# Nanobody design against a winged helix-turn-helix regulator

The target is a winged helix-turn-helix transcriptional regulator from Clostridiales bacterium.

Target sequence: MSDRKNKYGTNVLDKNEHIPQRQEGNAEPKMTPIRMINEVSRLFWEVAHERYPNDMMQNSYRLILIQLAIREGRSQLELAQSTHLKPPTISVTLQKMEADGLVVRYIDRDDMRTTRVYLTEKGRDFNRRVQSVIKAVDEIATSGMTEEETETLYKILSKIRQNLTEAKSQ

Starting nanobody, numbered sequentially along the chain: QVQLVESGGGLVQAGGSLRLSCAASGSISSIDATGWYRQAPGKQRDFLAVIYSGGSTDYADSVKGRFTISRDNAKNTAYLQMNSLKVEDTAVYYCAALLLGLGALVYWGQGTQVTVSS

All structures and effects here are computed by a structure prediction model, not measured, and real binding may differ.

## CDR2 and the middle of CDR3

What does Asp58Phe/Leu102Met do to the starting nanobody, the initial template?

Prediction: The variant ranks lower. Binder Asp58 forms salt bridges with target Arg71 and Arg74, while Leu102 lies against target Phe44 and Trp45 and hydrogen-bonds to Arg62 through its backbone. The variant cannot be placed reliably. Phenylalanine cannot pair with arginine as a carboxylate does, which may contribute.

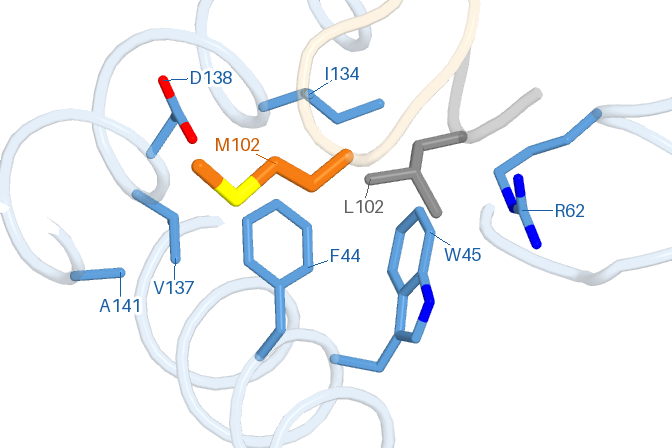
Leu102Met near target Phe44, Trp45 and Arg62, with the old side chain gray, the new one orange and target residues blue. These views use one predicted model apiece and draw its polar contacts as dashes; a bond that most other predictions lack is treated as absent in the text.

How does Val50Phe/Tyr52Phe fare in CDR2?

Prediction: Computed binding goes down. Binder Val50 rests on target Ile70, and Tyr52 only grazes Ile70 and Arg74. The variant's position is uncertain, so crowding by the larger ring at 50 and loss of the hydroxyl at 52 are only possible explanations.

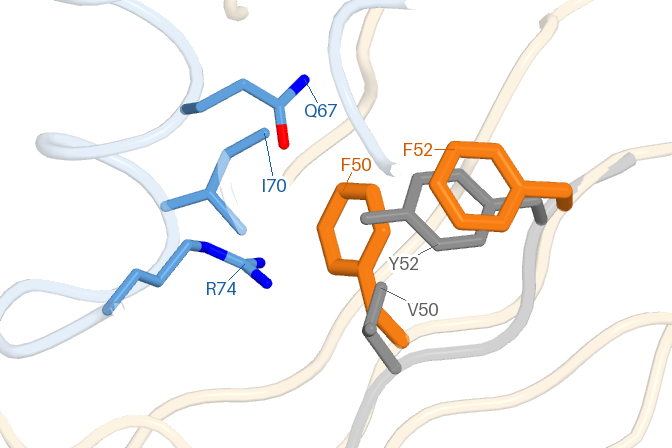
Val50Phe/Tyr52Phe beside target Gln67, Ile70 and Arg74.

What happens with Asp58Thr/Leu102Asn?

Prediction: The variant is far inferior by the score and has no dependable pose. Threonine lacks the charge that pairs with the target's arginines, and asparagine puts a polar amide where leucine meets target Phe44 and Trp45. Either could be costly.

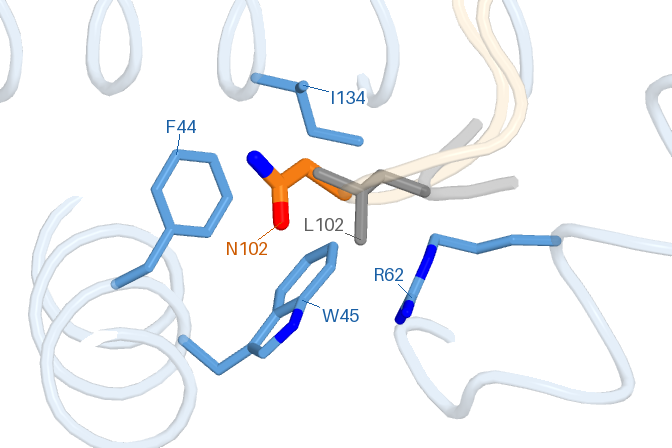
Leu102Asn near target Phe44, Trp45, Arg62 and Ile134.

What is the effect of Tyr52Phe/Gly101Arg?

Prediction: The effect is negative. Neither original residue makes much contact, with binder Gly101 just brushing target Arg62 and Ile66. Arginine might crowd the loop or repel Arg62, but the variant's placement is too uncertain to tell. The starting design remains the template.

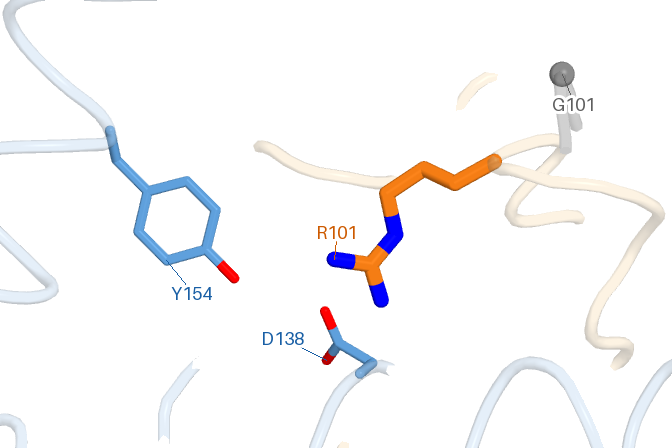
Gly101Arg with target Asp138 and Tyr154.

## The flanks of CDR3 and the CDR2 strand

How does Leu98Phe/Leu100Gln compare in CDR3?

Prediction: It ranks higher and becomes the template. Binder Leu98 hardly reaches target Ile70, whereas Phe98 covers Ile66, Ala69 and Ile70, a nonpolar helix face that suits a broad ring. Position 100 moves from Ile70 to Ile66. Binder Leu105, Val106 and Tyr107 gain packing on target Ile134, Gln131 and Lys135 respectively, while Leu102 loses its Trp45 contact and its bond to Arg62. The ring is a plausible cause, though this step does not separate the replacements.

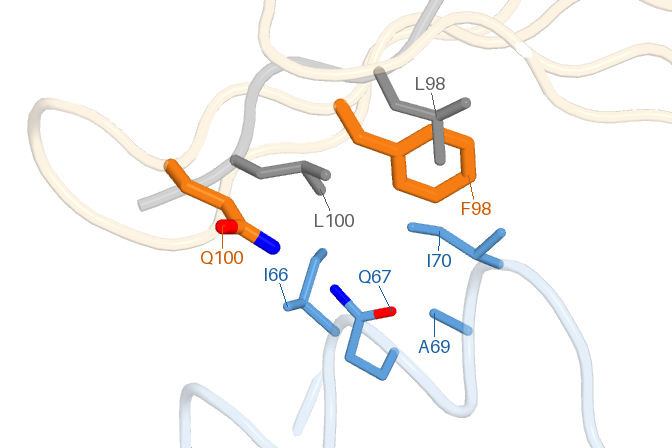
Leu98Phe/Leu100Gln beside target Ile66, Gln67, Ala69 and Ile70.

What follows from Val50Asp/Tyr59Arg?

Prediction: Computed binding drops sharply, and no trustworthy pose emerges. In the template, binder Val50 touches target Ile70 and the backbone of Tyr59 bonds to target Arg71. Aspartate would bring a charge against a nonpolar side chain, and arginine a like charge near Arg71, so both are suspect.

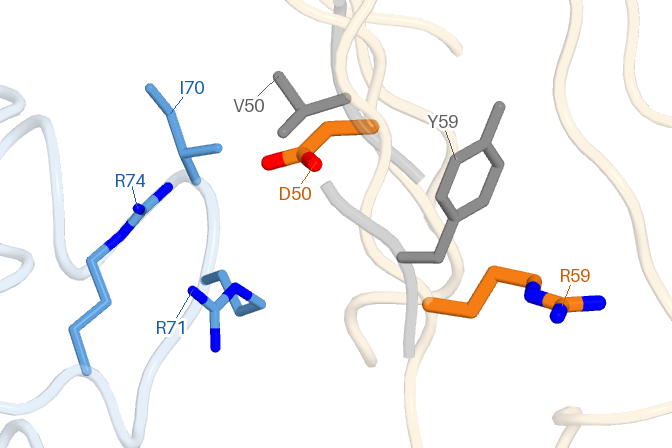
Val50Asp/Tyr59Arg near target Ile70, Arg71 and Arg74.

What does Val106Asp do on its own?

Prediction: The effect is positive, and the replacement joins the template. Binder Val106 simply leans on target Gln131. Asp106 hydrogen-bonds to Gln131 through its side chain, adds backbone bonds to Gln131 and Lys135, and packs against Ile66. A short carboxylate can accept a bond from the glutamine amide, which probably helps anchor this end of the loop.

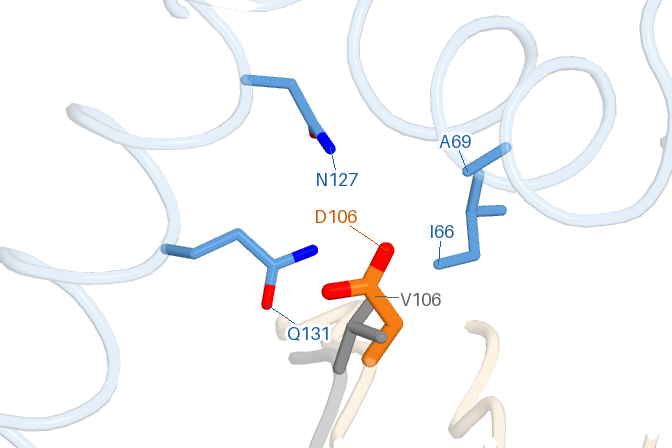
Val106Asp among target Ile66, Ala69, Asn127 and Gln131.

Where does Phe98Asn/Leu105Tyr rank?

Prediction: It ranks far lower, with no reliable placement. Small, polar asparagine is unlikely to cover target Ile66, Ala69 and Ile70 as Phe98 does. Tyrosine may also be too bulky for the spot Leu105 fills against target Gln131, Ile134 and Lys135.

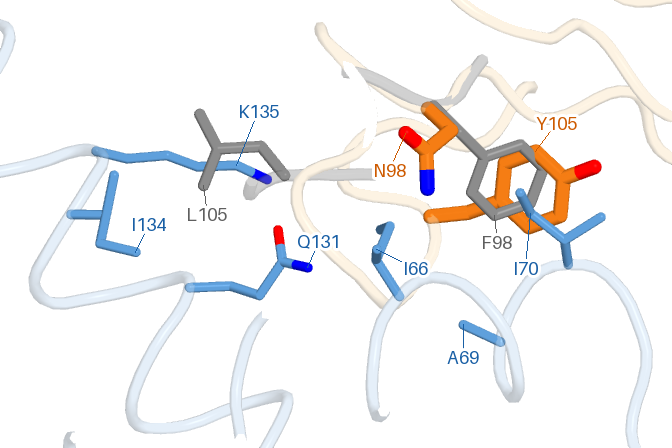
Phe98Asn/Leu105Tyr with target Ile66, Ile70, Gln131 and Ile134.

How does Tyr59Val alone compare?

Prediction: The ranking is essentially unchanged, and the template keeps tyrosine. Binder Tyr59 bonds to target Arg71 through its backbone, whereas Val59 makes only glancing contact. Neither that bond nor the ring appears to matter much.

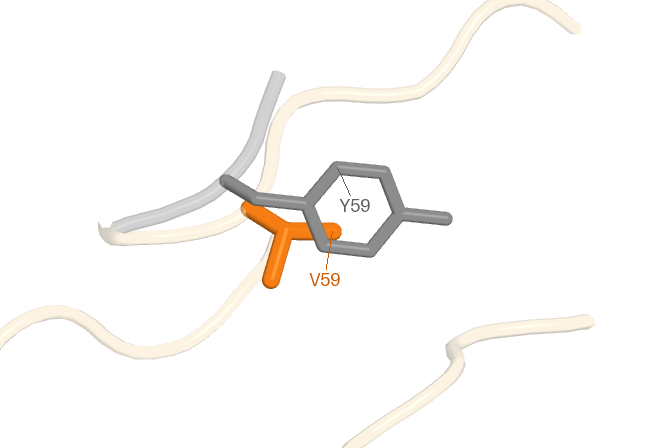
Tyr59Val, with no target residue close enough to be drawn.

## CDR1 and CDR3

What comes of Ser29Ala/Ser30Tyr in CDR1?

Prediction: The variant is inferior by the score. Ala29 keeps the packing and backbone bond that binder Ser29 makes with target Tyr154, but lacks its side-chain hydrogen bond. Tyr30 adds packing and a backbone bond to Tyr154, which Ser30 scarcely touches. With both gains and a loss, the contacts do not clearly explain the decline.

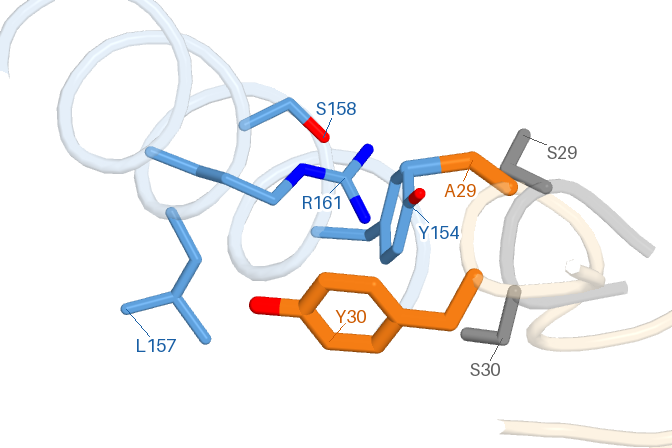
Ser29Ala/Ser30Tyr near target Tyr154, Leu157, Ser158 and Arg161.

What does Leu99Glu/Gln100Ile change?

Prediction: Computed binding goes up, and both replacements are carried forward. Binder Gln100, which in this template hydrogen-bonds to target Gln67, gives way to an isoleucine that packs on Ile70. Position 99 only skims Ile66 before and after. Added nonpolar contact at 100 is the likelier explanation, though it is not tested alone.

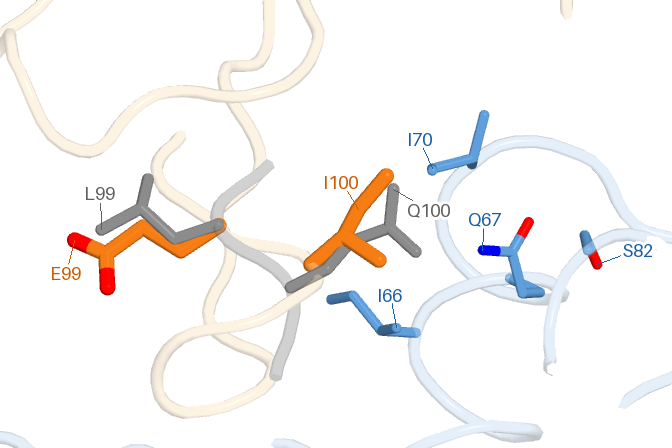
Leu99Glu/Gln100Ile beside target Ile66, Gln67 and Ile70.

How does the template respond to Ser29Gly/Leu105Pro?

Prediction: The effect is strongly negative. Gly29 retains little of serine's contact with target Tyr154, and Pro105 leaves Gln131, Ile134 and Lys135, merely grazing Ala69. The nanobody shifts, and binder Tyr37 loses its packing on target Ile70. New polar links, including a salt bridge from binder Glu99 to target Lys135, do not compensate. Proline may distort the loop as well as removing leucine's reach.

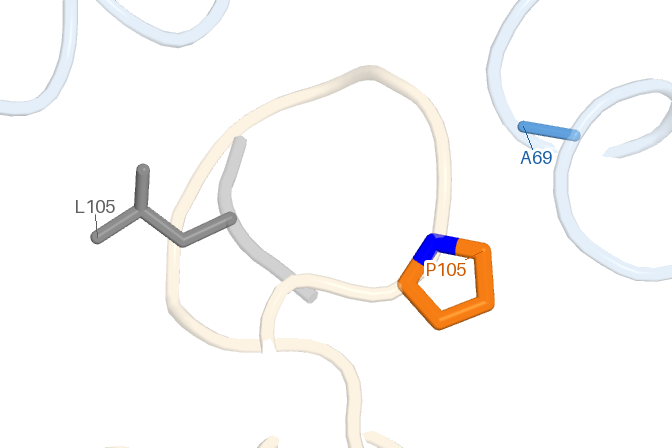
Leu105Pro with target Ala69.

What about Ala104Ser/Asp106Pro?

Prediction: This variant ranks much worse. Binder Ala104 sits against target Arg62 and Ile66, while Ser104 instead makes a backbone bond to Gln131. Pro106, lacking both a carboxylate and a backbone NH, holds no stable contact. The pose moves, and binder Leu105 and Tyr107 both leave target Lys135, suggesting that this stretch works as a unit.

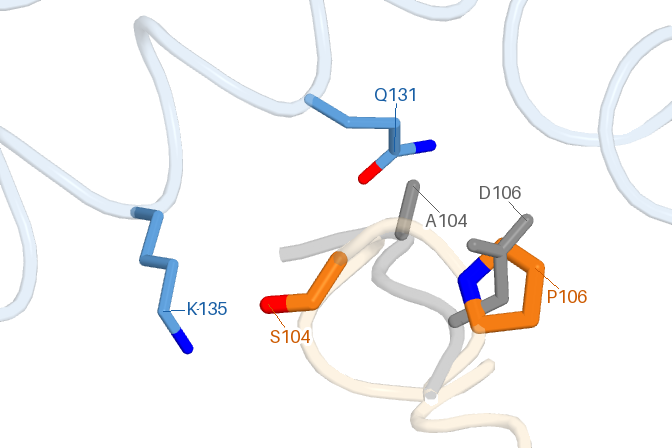
Ala104Ser/Asp106Pro near target Gln131 and Lys135.

## The arginine site and the helix faces

How does Asp58Asn/Tyr59Thr fare?

Prediction: Computed binding falls steeply. Asn58 replaces the salt bridge to target Arg71 with a faint contact, and Thr59 loses tyrosine's slight touch there. The nanobody repositions, breaking the bond from binder Tyr52 to target Arg74. Since valine is tolerated at 59 in an earlier template, the missing charge at 58 is the more probable cause.

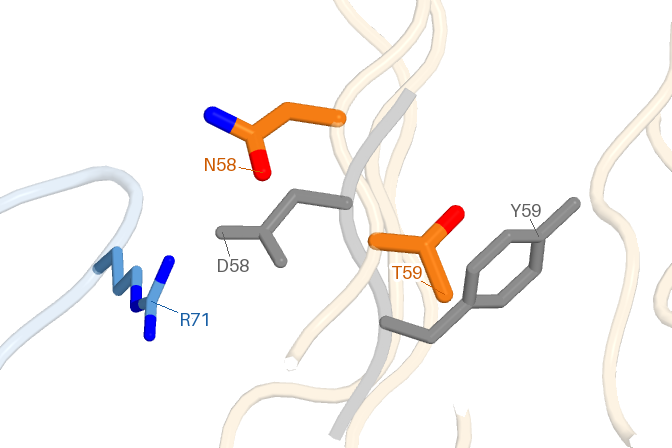
Asp58Asn/Tyr59Thr beside target Arg71.

What is the effect of Phe98His alone?

Prediction: It is far inferior by the score. His98 still meets target Ile70 but gives up Ile66 and Ala69. Binder Asp106 loses its backbone bond to target Gln131, and Tyr107 comes off Lys135, although binder Asp32 gains a salt bridge to target Arg161. Histidine is smaller and more polar, so this patch seems to need hydrophobic coverage rather than just any ring.

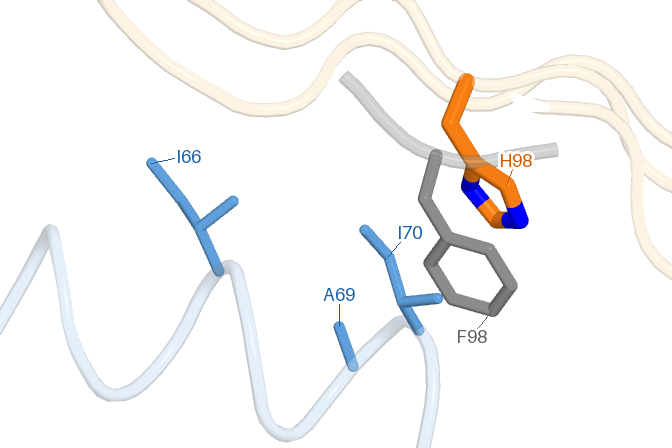
Phe98His against target Ile66, Ala69 and Ile70.

What happens with Leu105Lys/Asp106Pro?

Prediction: The variant ranks far lower. Lys105 barely reaches target Gln131 and abandons Ile134 and Lys135, while Pro106 loses aspartate's hydrogen bonds. The pose changes, and binder Phe98 slips off target Ala69. Lysine near target Lys135 may add repulsion, but its effect cannot be separated from proline's.

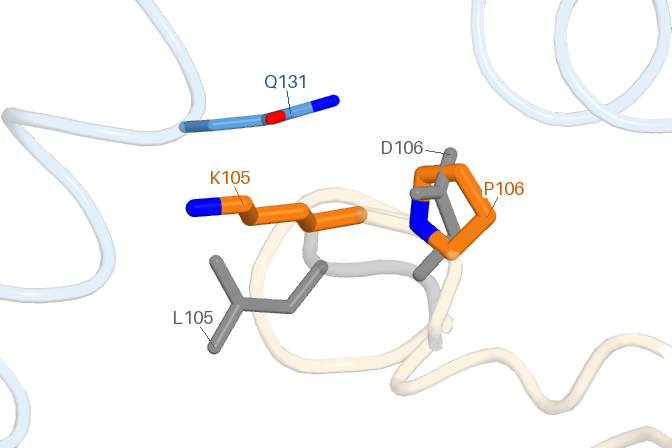
Leu105Lys/Asp106Pro near target Gln131.

How does Glu99Leu/Gly103Asp compare?

Prediction: It is superior by the score and becomes the template. Binder position 99, leucine once more, still only brushes target Ile66, and Asp103 is as loosely engaged with Arg62 and Ile134 as glycine is. Binder Leu102 gains packing on target Asn59. The contacts explain little, though aspartate might restrain the loop or complement the charge of Arg62.

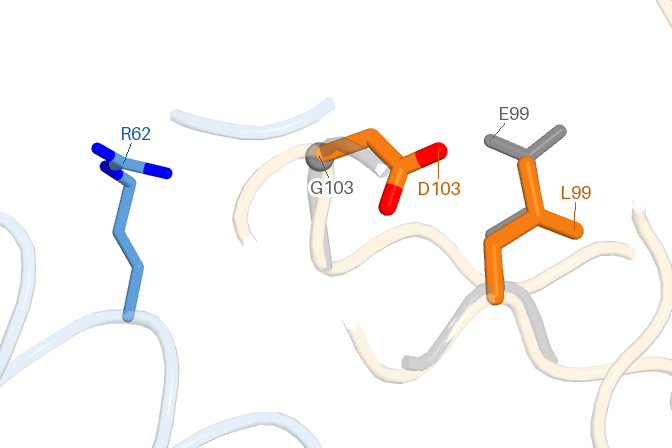
Glu99Leu/Gly103Asp with target Arg62.

What does Asp106Glu/Tyr107Leu do?

Prediction: The effect is heavily negative. Glu106 keeps a backbone bond to target Gln131, but its side chain bonds to Asn127, and the links to Ile66 and Lys135 disappear. Leu107 does not maintain tyrosine's packing on Lys135, and binder Leu105 leaves target Ile134 and Lys135. Preserving the charge is not sufficient here, perhaps because the acid's length or the neighboring ring also matters.

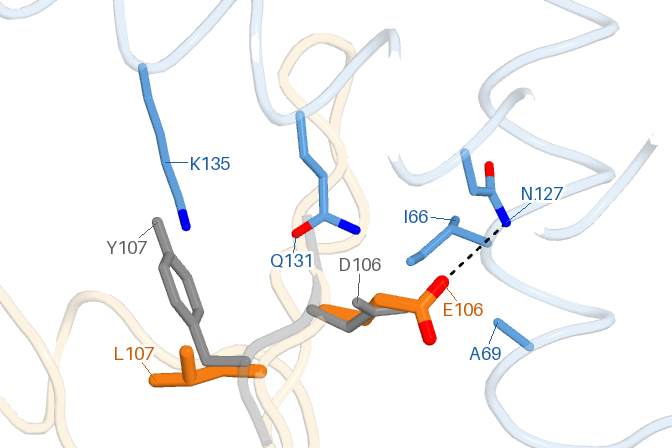
Asp106Glu/Tyr107Leu among target Ile66, Asn127, Gln131 and Lys135.

## What the target asks of a binder

The best design carries Leu98Phe/Leu100Ile/Gly103Asp/Val106Asp, with position 99 back at its original leucine. It ranks far above the start, and its interface is predicted with confidence.

Its sequence: QVQLVESGGGLVQAGGSLRLSCAASGSISSIDATGWYRQAPGKQRDFLAVIYSGGSTDYADSVKGRFTISRDNAKNTAYLQMNSLKVEDTAVYYCAAFLIGLDALDYWGQGTQVTVSS

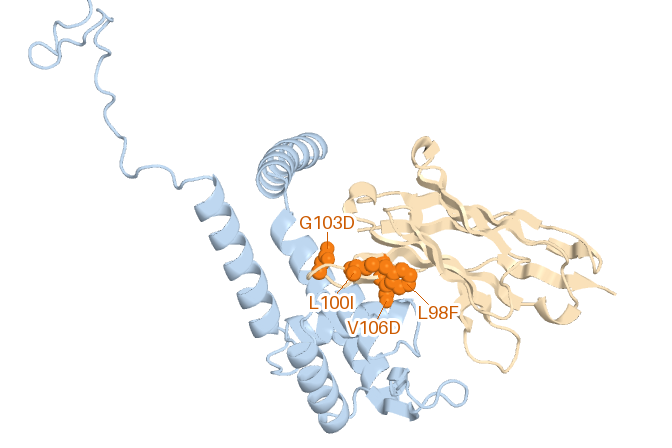
The final complex, with the target pale blue, the binder pale orange and side chains that differ from the start as orange spheres.

The predictions favor nonpolar coverage of target Ile66, Ala69 and Ile70. Binder Phe98 is central, supported by Ile100, Val50 and framework Tyr37, which also bonds to the Ile70 backbone. At target Arg71 they favor a negative charge at binder position 58, with Phe47 packing alongside and Tyr52 bonding to target Arg74.

Along target Gln131, Ile134 and Lys135, the preferred binder pattern is an aliphatic Leu105, a short acidic Asp106 and an aromatic Tyr107. Leu102 and the small Ala104 lie by target Arg62, and Ser29 touches target Tyr154. The evidence is firmest for Phe98 and Asp106, each examined by a single replacement, while binder positions 59 and 99 appear more forgiving.

The predictions argue against a polar residue at 98. With less certainty, because these replacements come in pairs, they also disfavor losing the charge at 58, bulk or charge at 50, and proline or longer side chains at 105 and 106.